# Fitting a minibinder to adenine phosphoribosyltransferase

This site on adenine phosphoribosyltransferase mixes oily side chains, charged groups and exposed backbone. A binder has to cover such a surface while compensating the polar atoms for the water it pushes aside.

Target sequence: MLNYLSLIDTDTLGSRCDVTPLFANFEAFSALVEGIFAHFRETEFDYAAGIDALGFILGTAVAMRAKKGFISIRKGGKLPVETRSVQFVDYTGLQKSLEIRPDMLPRGARILLVDEWIETGTQVNAAIELIENQQCEVVGIAAINIDGNAVTNALIEKYNCYAAWMPAEG

Starting minibinder, 65 residues: SKSLKDMTAEELLAFLERQAAARGYRLGPFGGASPEAAARVFAVLYIGWLKRERARRRDRGEDVS

The predicted pose of the binder on its target:
Amino acid sequence: MLNYLSLIDTDTLGSRCDVTPLFANFEAFSALVEGIFAHFRETEFDYAAGIDALGFILGTAVAMRAKKGFISIRKGGKLPVETRSVQFVDYTGLQKSLEIRPDMLPRGARILLVDEWIETGTQVNAAIELIENQQCEVVGIAAINIDGNAVTNALIEKYNCYAAWMPAEG
Amino acid sequence: SKSLKDMTAEELLAFLERQAAARGYRLGPFGGASPEAAARVFAVLYIGWLKRERARRRDRGEDVS
């Protein structure tokens, strides 16, 4: 009947799971998108924003499902124009930055922020700071996975968060 | 104990919910998704979590068997 174990790939470097098989399988990918859409159905938002690079995949799918525009949040140094940026340390310990074009969003835009895998929470915090510096509002945070730690628990307490795998409420 | 390959999608979902809860996690609801589609997603995430936990224990110098 159904071979649901065929999507499991344990042959990855480091501690992270490769989610490529989930995106390549229509039913699994559709389930991820529908879960996010259903959770945020009653949340008013104007755009989805996705964080470079895998947040683009999930974020554009969610935006299209919700019939909303999509805004990319790029890792720094990639855009050939003047940008607004915030620095952070990524899950590998390397210093990175996130950038957005400053003229893309109207003031007060309500943003559903999408990332693929929220491990430390520092990348998500940088994205929130970037959006709020544009006088916009983060009304929800969506991901496939949210790991539990002090930073991510604070995010869950402050924001409407959804993930397929996330810390239980305390 | 029943092997994962022998479980129905519903049995696997119940198992995965127990595994998440035992570790302080919960599974996000998949509104409208079939049990089979949800089980596929959650099985990948559970195995990924086990892999990360083994790596964290190894980094702490604990038995990873």

Every structure and outcome here is computed, with nothing measured at the bench. Each step changes the incumbent, meaning the best binder so far.

## Step 1: p.Leu45Met

What p.Leu45Met produces is essentially unaltered predicted binding. In the binder's second helix, methionine keeps leucine's contacts with target Trp117, Ile144 and Trp165 but loses Ala164, so a flexible hydrophobe seems an adequate substitute. The start remains the incumbent.

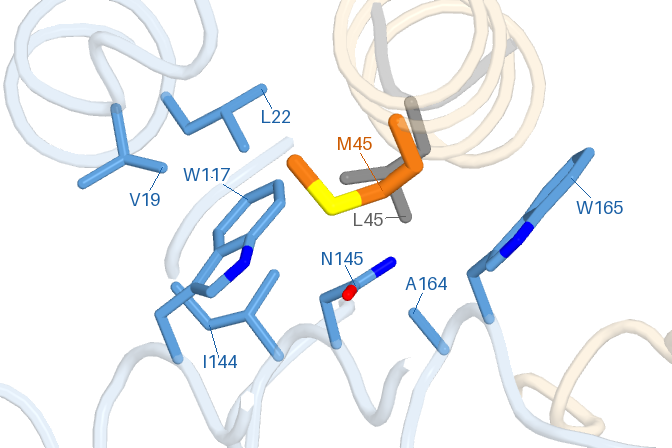
p.Leu45Met near target Trp117, Ile144 and Trp165, with the old side chain gray, the new one orange and target residues blue. Here and below, any dashes link polar atoms that lie close in one sampled model; a bond that most other predictions lack is treated as absent in the text.

## Step 2: p.Leu50Glu and p.Lys51Arg

This variant may well bind as tightly as the incumbent, according to the prediction. Binder position 50 makes no lasting contact either way, while arginine at 51 trades lysine's hydrogen bond to target Thr12 for a brush with Ser15 and Arg16. Neither change is kept.

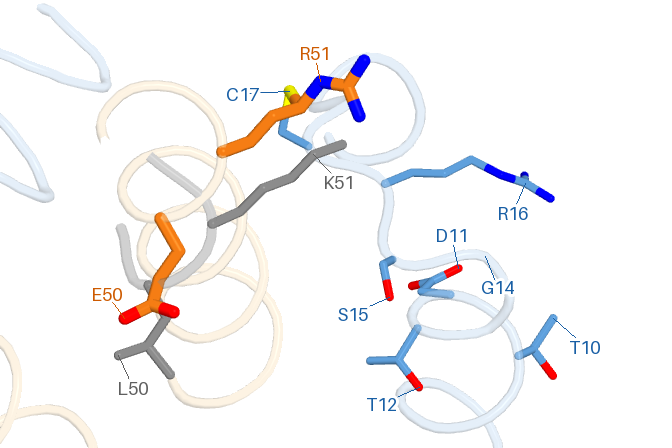
p.Leu50Glu and p.Lys51Arg with target Thr12, Ser15 and Arg16.

## Step 3: p.Arg26Pro and p.Gly31Ala

Upon these changes, the complex is predicted to form far less readily, and no reliable pose emerges. In the binder's strand, Arg26 pairs with target Met166's backbone and forms a salt bridge with Glu169; binder Gly31 only grazes the target. Proline lacks both the charge and a backbone NH, making it the likelier culprit. Both are discarded.

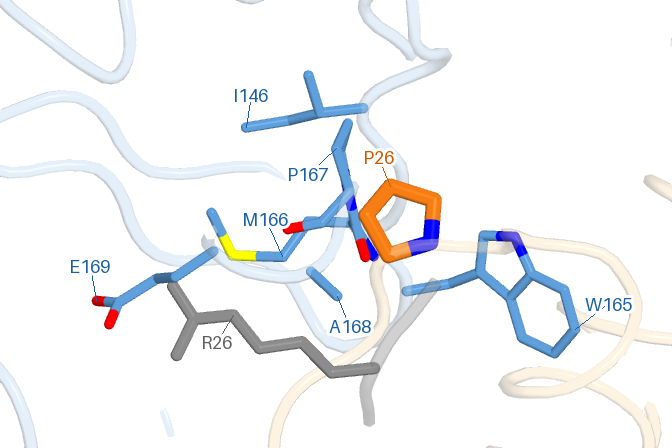
p.Arg26Pro overlaid on the earlier pose, with target Met166 and Glu169.

## Step 4: p.Val41Leu and p.Arg52Ile

This pair seems not to matter for predicted binding. Leucine extends valine's contacts with target Ala28 and Leu32 to Leu22 and Ala31. Isoleucine keeps target Trp117 but forfeits arginine's polar links to Asn145 and Asp147. Gains and losses may cancel, and the incumbent stays.

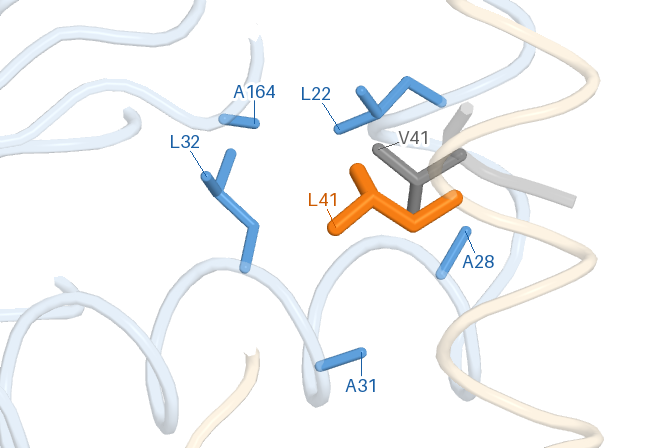
p.Val41Leu among target Leu22, Ala28, Ala31 and Leu32.

## Step 5: p.Val44Ser and p.Arg52Ala

What these changes produce is weaker predicted binding. Serine gives up valine's contact with target Leu22 and meets Ile8, while alanine touches Ser15 in place of Trp117, Asn145 and Asp147. Lost hydrophobic cover and lost charge pairing could both contribute. Neither is kept.

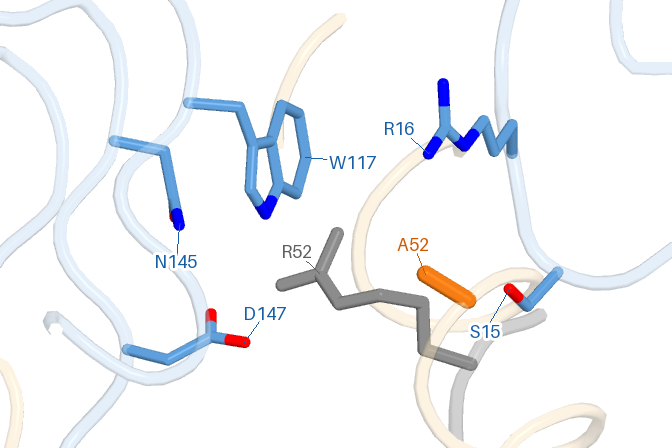
p.Arg52Ala with target Ser15, Trp117, Asn145 and Asp147.

## Step 6: p.Met7Gly and p.Ala20Met

As modelled, this variant may well bind less tightly, and its placement is uncertain. In the incumbent, Met7's backbone hydrogen-bonds to target Tyr4, and first-helix Ala20 rests against target Trp165. Glycine might loosen the loop, or methionine might crowd the tryptophan. The incumbent holds.

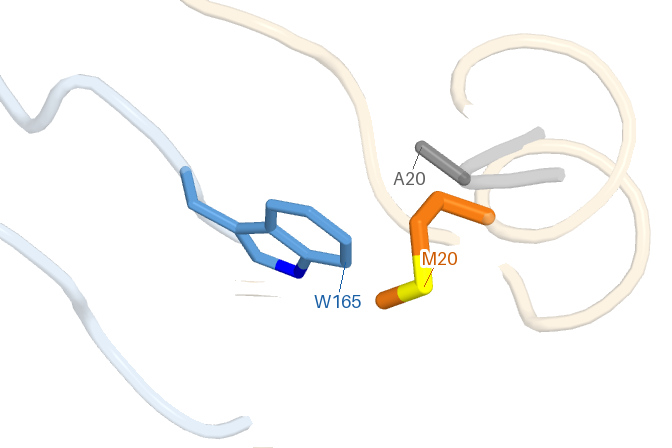
p.Ala20Met beside target Trp165.

## Step 7: p.Met7Phe and p.Lys51Tyr

With both aromatic rings installed, the complex is expected to form about as readily. Hydrogen bonds to target Tyr4 and Thr12 disappear with little to replace them, suggesting that neither is essential. The changes are set aside.

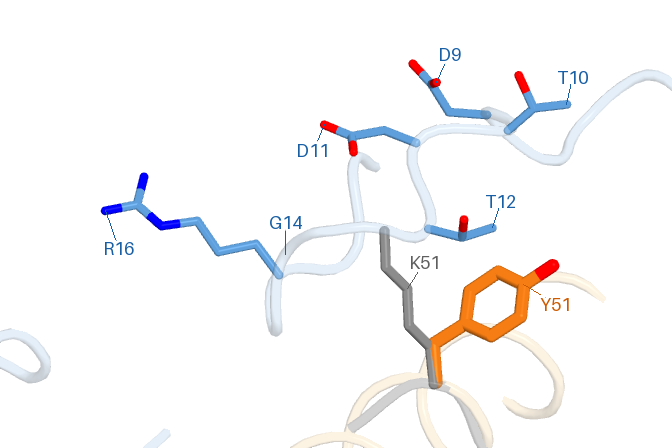
p.Lys51Tyr with target Asp9, Thr10 and Thr12.

## Step 8: p.Leu27Lys and p.Ala37Lys

The two lysines seem to hurt predicted binding badly, leaving no trustworthy pose. Binder Leu27 normally lies on target Trp165, and binder Ala37 against target Glu27. Burying a charge or crowding a close contact could explain the loss. Both are dropped.

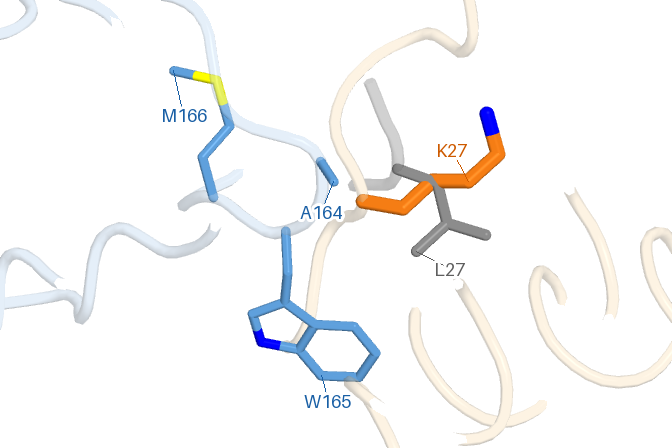
p.Leu27Lys overlaid on the earlier pose, with target Ala164, Trp165 and Met166.

## Step 9: p.Trp49His

What p.Trp49His produces is tighter predicted binding. Tryptophan at this second-helix position simply leans on target Trp165. Histidine touches both Trp117 and Trp165 and hydrogen-bonds to Asn145 and Trp165, so a compact polar ring appears to suit this partly aromatic, partly polar patch. This variant becomes the incumbent.

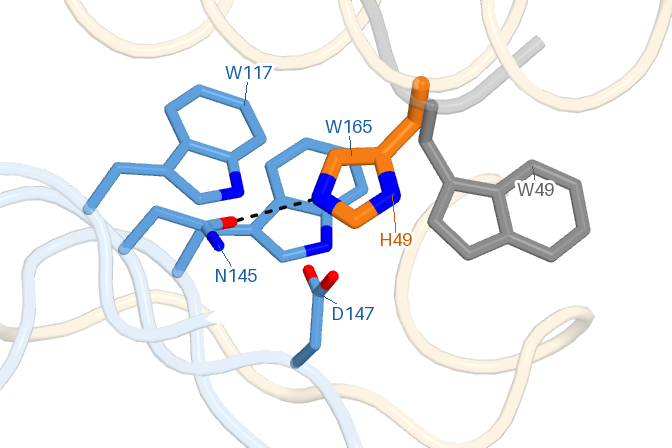
p.Trp49His among target Trp117, Asn145 and Trp165.

## Step 10: p.His49Phe and p.Arg52Val

This variant may well bind far less tightly, by the computed ranking. Phenylalanine cannot make histidine's hydrogen bonds and only skims the two target tryptophans. Valine touches target Arg16 but loses arginine's salt bridges to Glu119 and Asp147. Stripping both polar anchors is probably costly, and the incumbent stands.

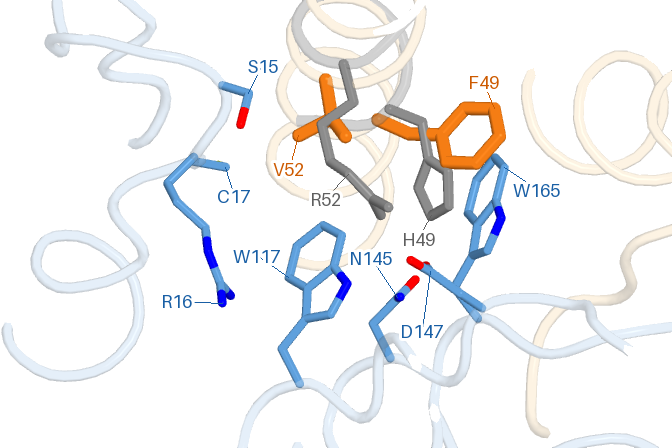
p.His49Phe and p.Arg52Val with target Arg16, Trp117, Asp147 and Trp165.

## Step 11: p.Glu36Lys

Upon p.Glu36Lys, the complex is predicted to form about as readily. Lysine rests on target Tyr4, which glutamate hardly reaches, yet this spot early in the second helix seems indifferent to the sign of its charge. Glutamate stays.

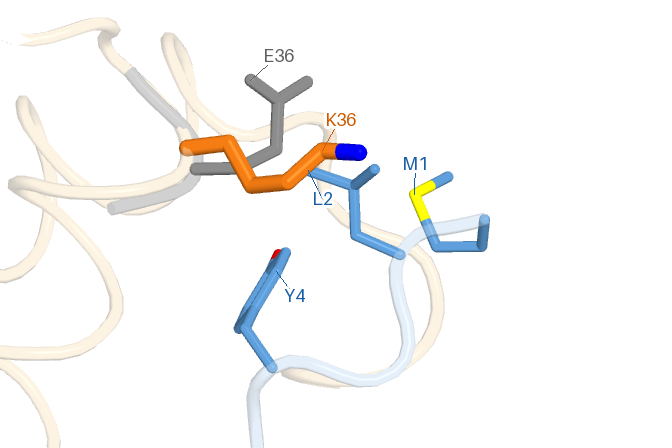
p.Glu36Lys near target Met1, Leu2 and Tyr4.

## Step 12: p.Leu27Met and p.Ile47Lys

This pair seems to hurt modelled binding. Methionine retains the contact with target Trp165, and lysine adds hydrogen bonds to the backbone of target Ile8 and Asp9. Binder Arg52 loses its salt bridge to target Glu119, but the contacts do not clearly explain the decline. Neither change is kept.

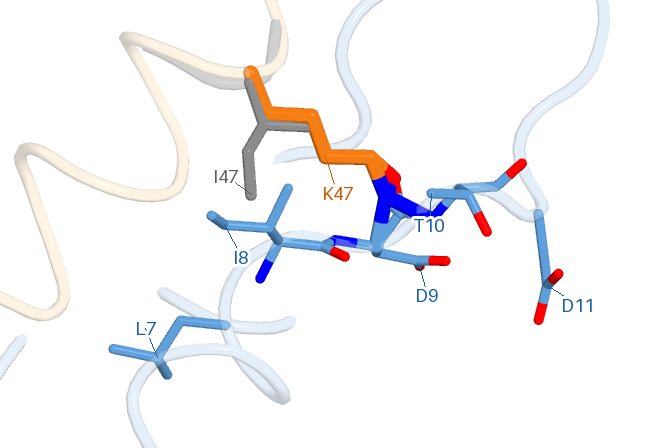
p.Ile47Lys beside target Ile8, Asp9 and Thr10.

## Step 13: p.Leu12Phe and p.Phe42Trp

What these larger side chains produce is much the same predicted affinity. Binder position 12 still meets target Tyr4, and binder position 42 still meets target Ala164, now also hydrogen-bonding to its backbone. The extra bulk reaches no new partners, and the incumbent remains.

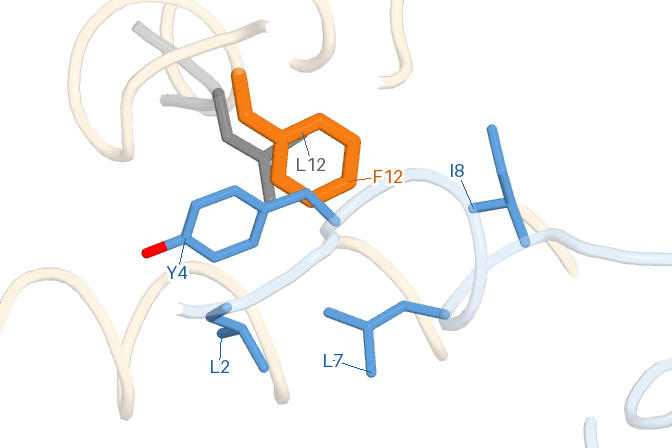
p.Leu12Phe with target Leu2, Tyr4, Leu7 and Ile8.

## Step 14: p.Gly31Pro and p.Arg40Phe

Taken together, these changes may well tighten binding, the prediction suggests. Arginine touches target Tyr4 and Asn25; phenylalanine adds Ile8, Pro21, Leu22 and Ala28, apparently filling a largely hydrophobic hollow. Proline reaches target Ala38 and may stiffen the binder's loop. Either could be responsible, and both join the incumbent.

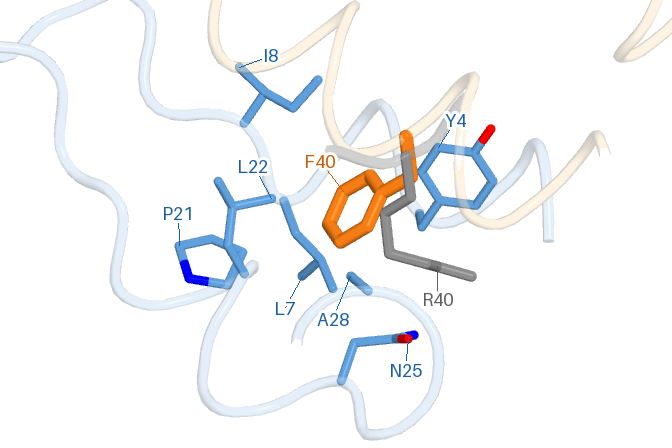
p.Arg40Phe among target Tyr4, Ile8, Pro21 and Leu22.

## Step 15: p.His49Leu

Upon p.His49Leu, the complex is expected to form less readily. Leucine still touches target Trp165 but loses Trp117 and both hydrogen bonds. This lone change supports the idea that histidine's shape and polarity matter here, and histidine stays.

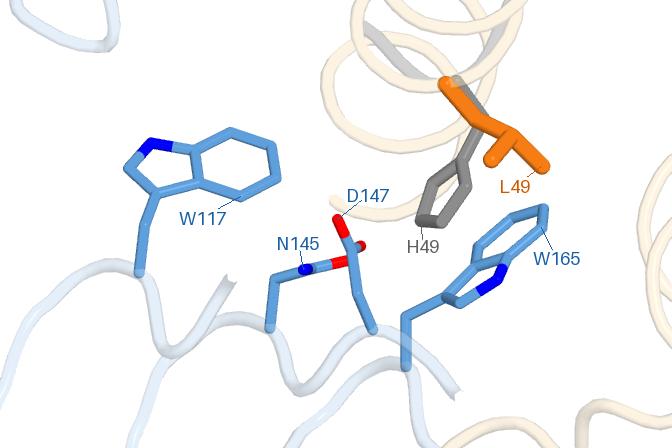
p.His49Leu with target Trp117, Asn145 and Trp165.

## Step 16: p.Tyr25Leu and p.Leu45Val

These smaller residues seem to hurt predicted binding. In the strand, leucine loses tyrosine's contact with target Asp147 and its hydrogen bond to the Gly148 backbone. Valine gains target Asn145 but no longer reaches Ile144 or Ala164. Either side chain may be too short, and neither is kept.

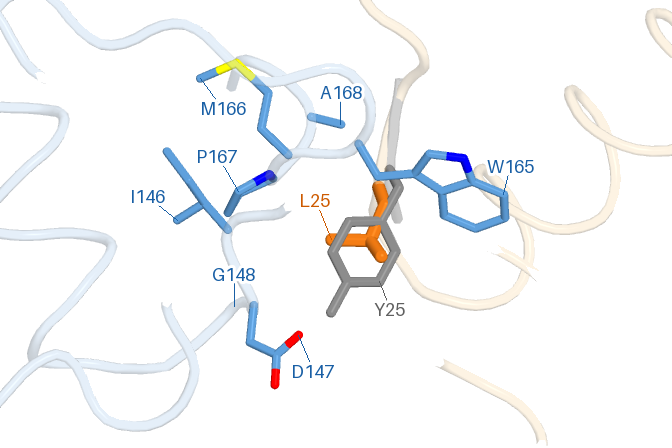
p.Tyr25Leu near target Asp147, Gly148, Trp165 and Pro167.

## Step 17: p.Phe30Leu and p.Phe42Tyr

What this pair produces is tighter predicted binding, though its own contacts hardly explain why. Leucine sits more lightly than phenylalanine on target Ala31 and Leu32, and tyrosine keeps the Ala164 contact. The neighbours may settle better: binder Gly28 gains a backbone hydrogen bond to target Ala163, and binder Arg26 a salt bridge to target Glu169. Both changes are kept.

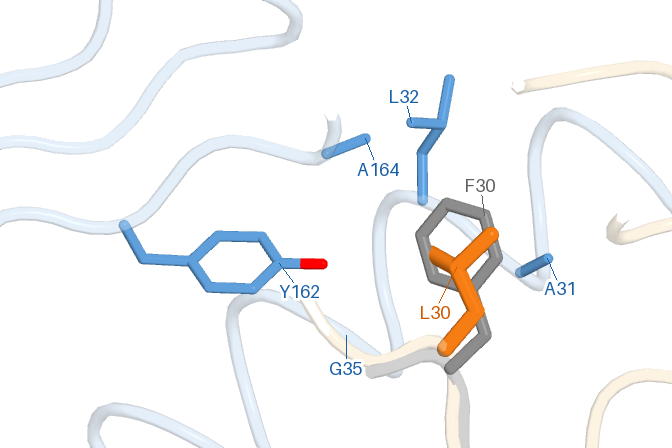
p.Phe30Leu with target Ala31, Leu32, Gly35 and Tyr162.

## The resulting design

The best design carries p.Phe30Leu, p.Gly31Pro, p.Arg40Phe, p.Phe42Tyr and p.Trp49His. Its interface is confidently modelled, and its predicted binding is far better than the start's.

Final sequence: SKSLKDMTAEELLAFLERQAAARGYRLGPLPGASPEAAAFVYAVLYIGHLKRERARRRDRGEDVS

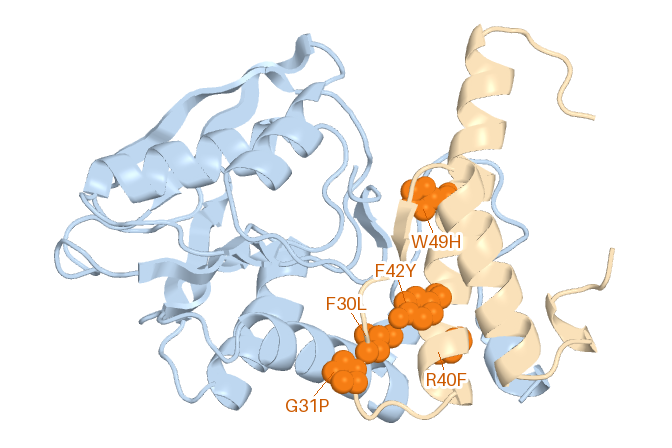
The final complex, with the target pale blue, the binder pale orange and side chains that differ from the start as orange spheres.

## What this target wants

The predictions favor a binder strand and flanking loops that hydrogen-bond along the target from Tyr162 to Ala168. On that strand, they prefer a long-reaching tyrosine at 25, arginine with a free backbone NH at 26, and leucine at 27 against target Trp165.

Along the binder's second helix, they favor hydrophobic residues at 40, 41, 44 and 45, a hydrogen-bonding histidine at 49, and probably arginine at 52 facing the target's acids. Histidine has the cleanest support, since binder Leu30, Pro31, Phe40 and Tyr42 arrive only in pairs. Binder positions 36, 50 and 51 tolerate the substitutions tried.

The predictions argue against leucine or phenylalanine at binder position 49. With less certainty, because the changes are paired, they also disfavor proline in the strand, lysine at 27, 37 or 47, extra bulk at 20, and smaller side chains at 25, 44 or 45.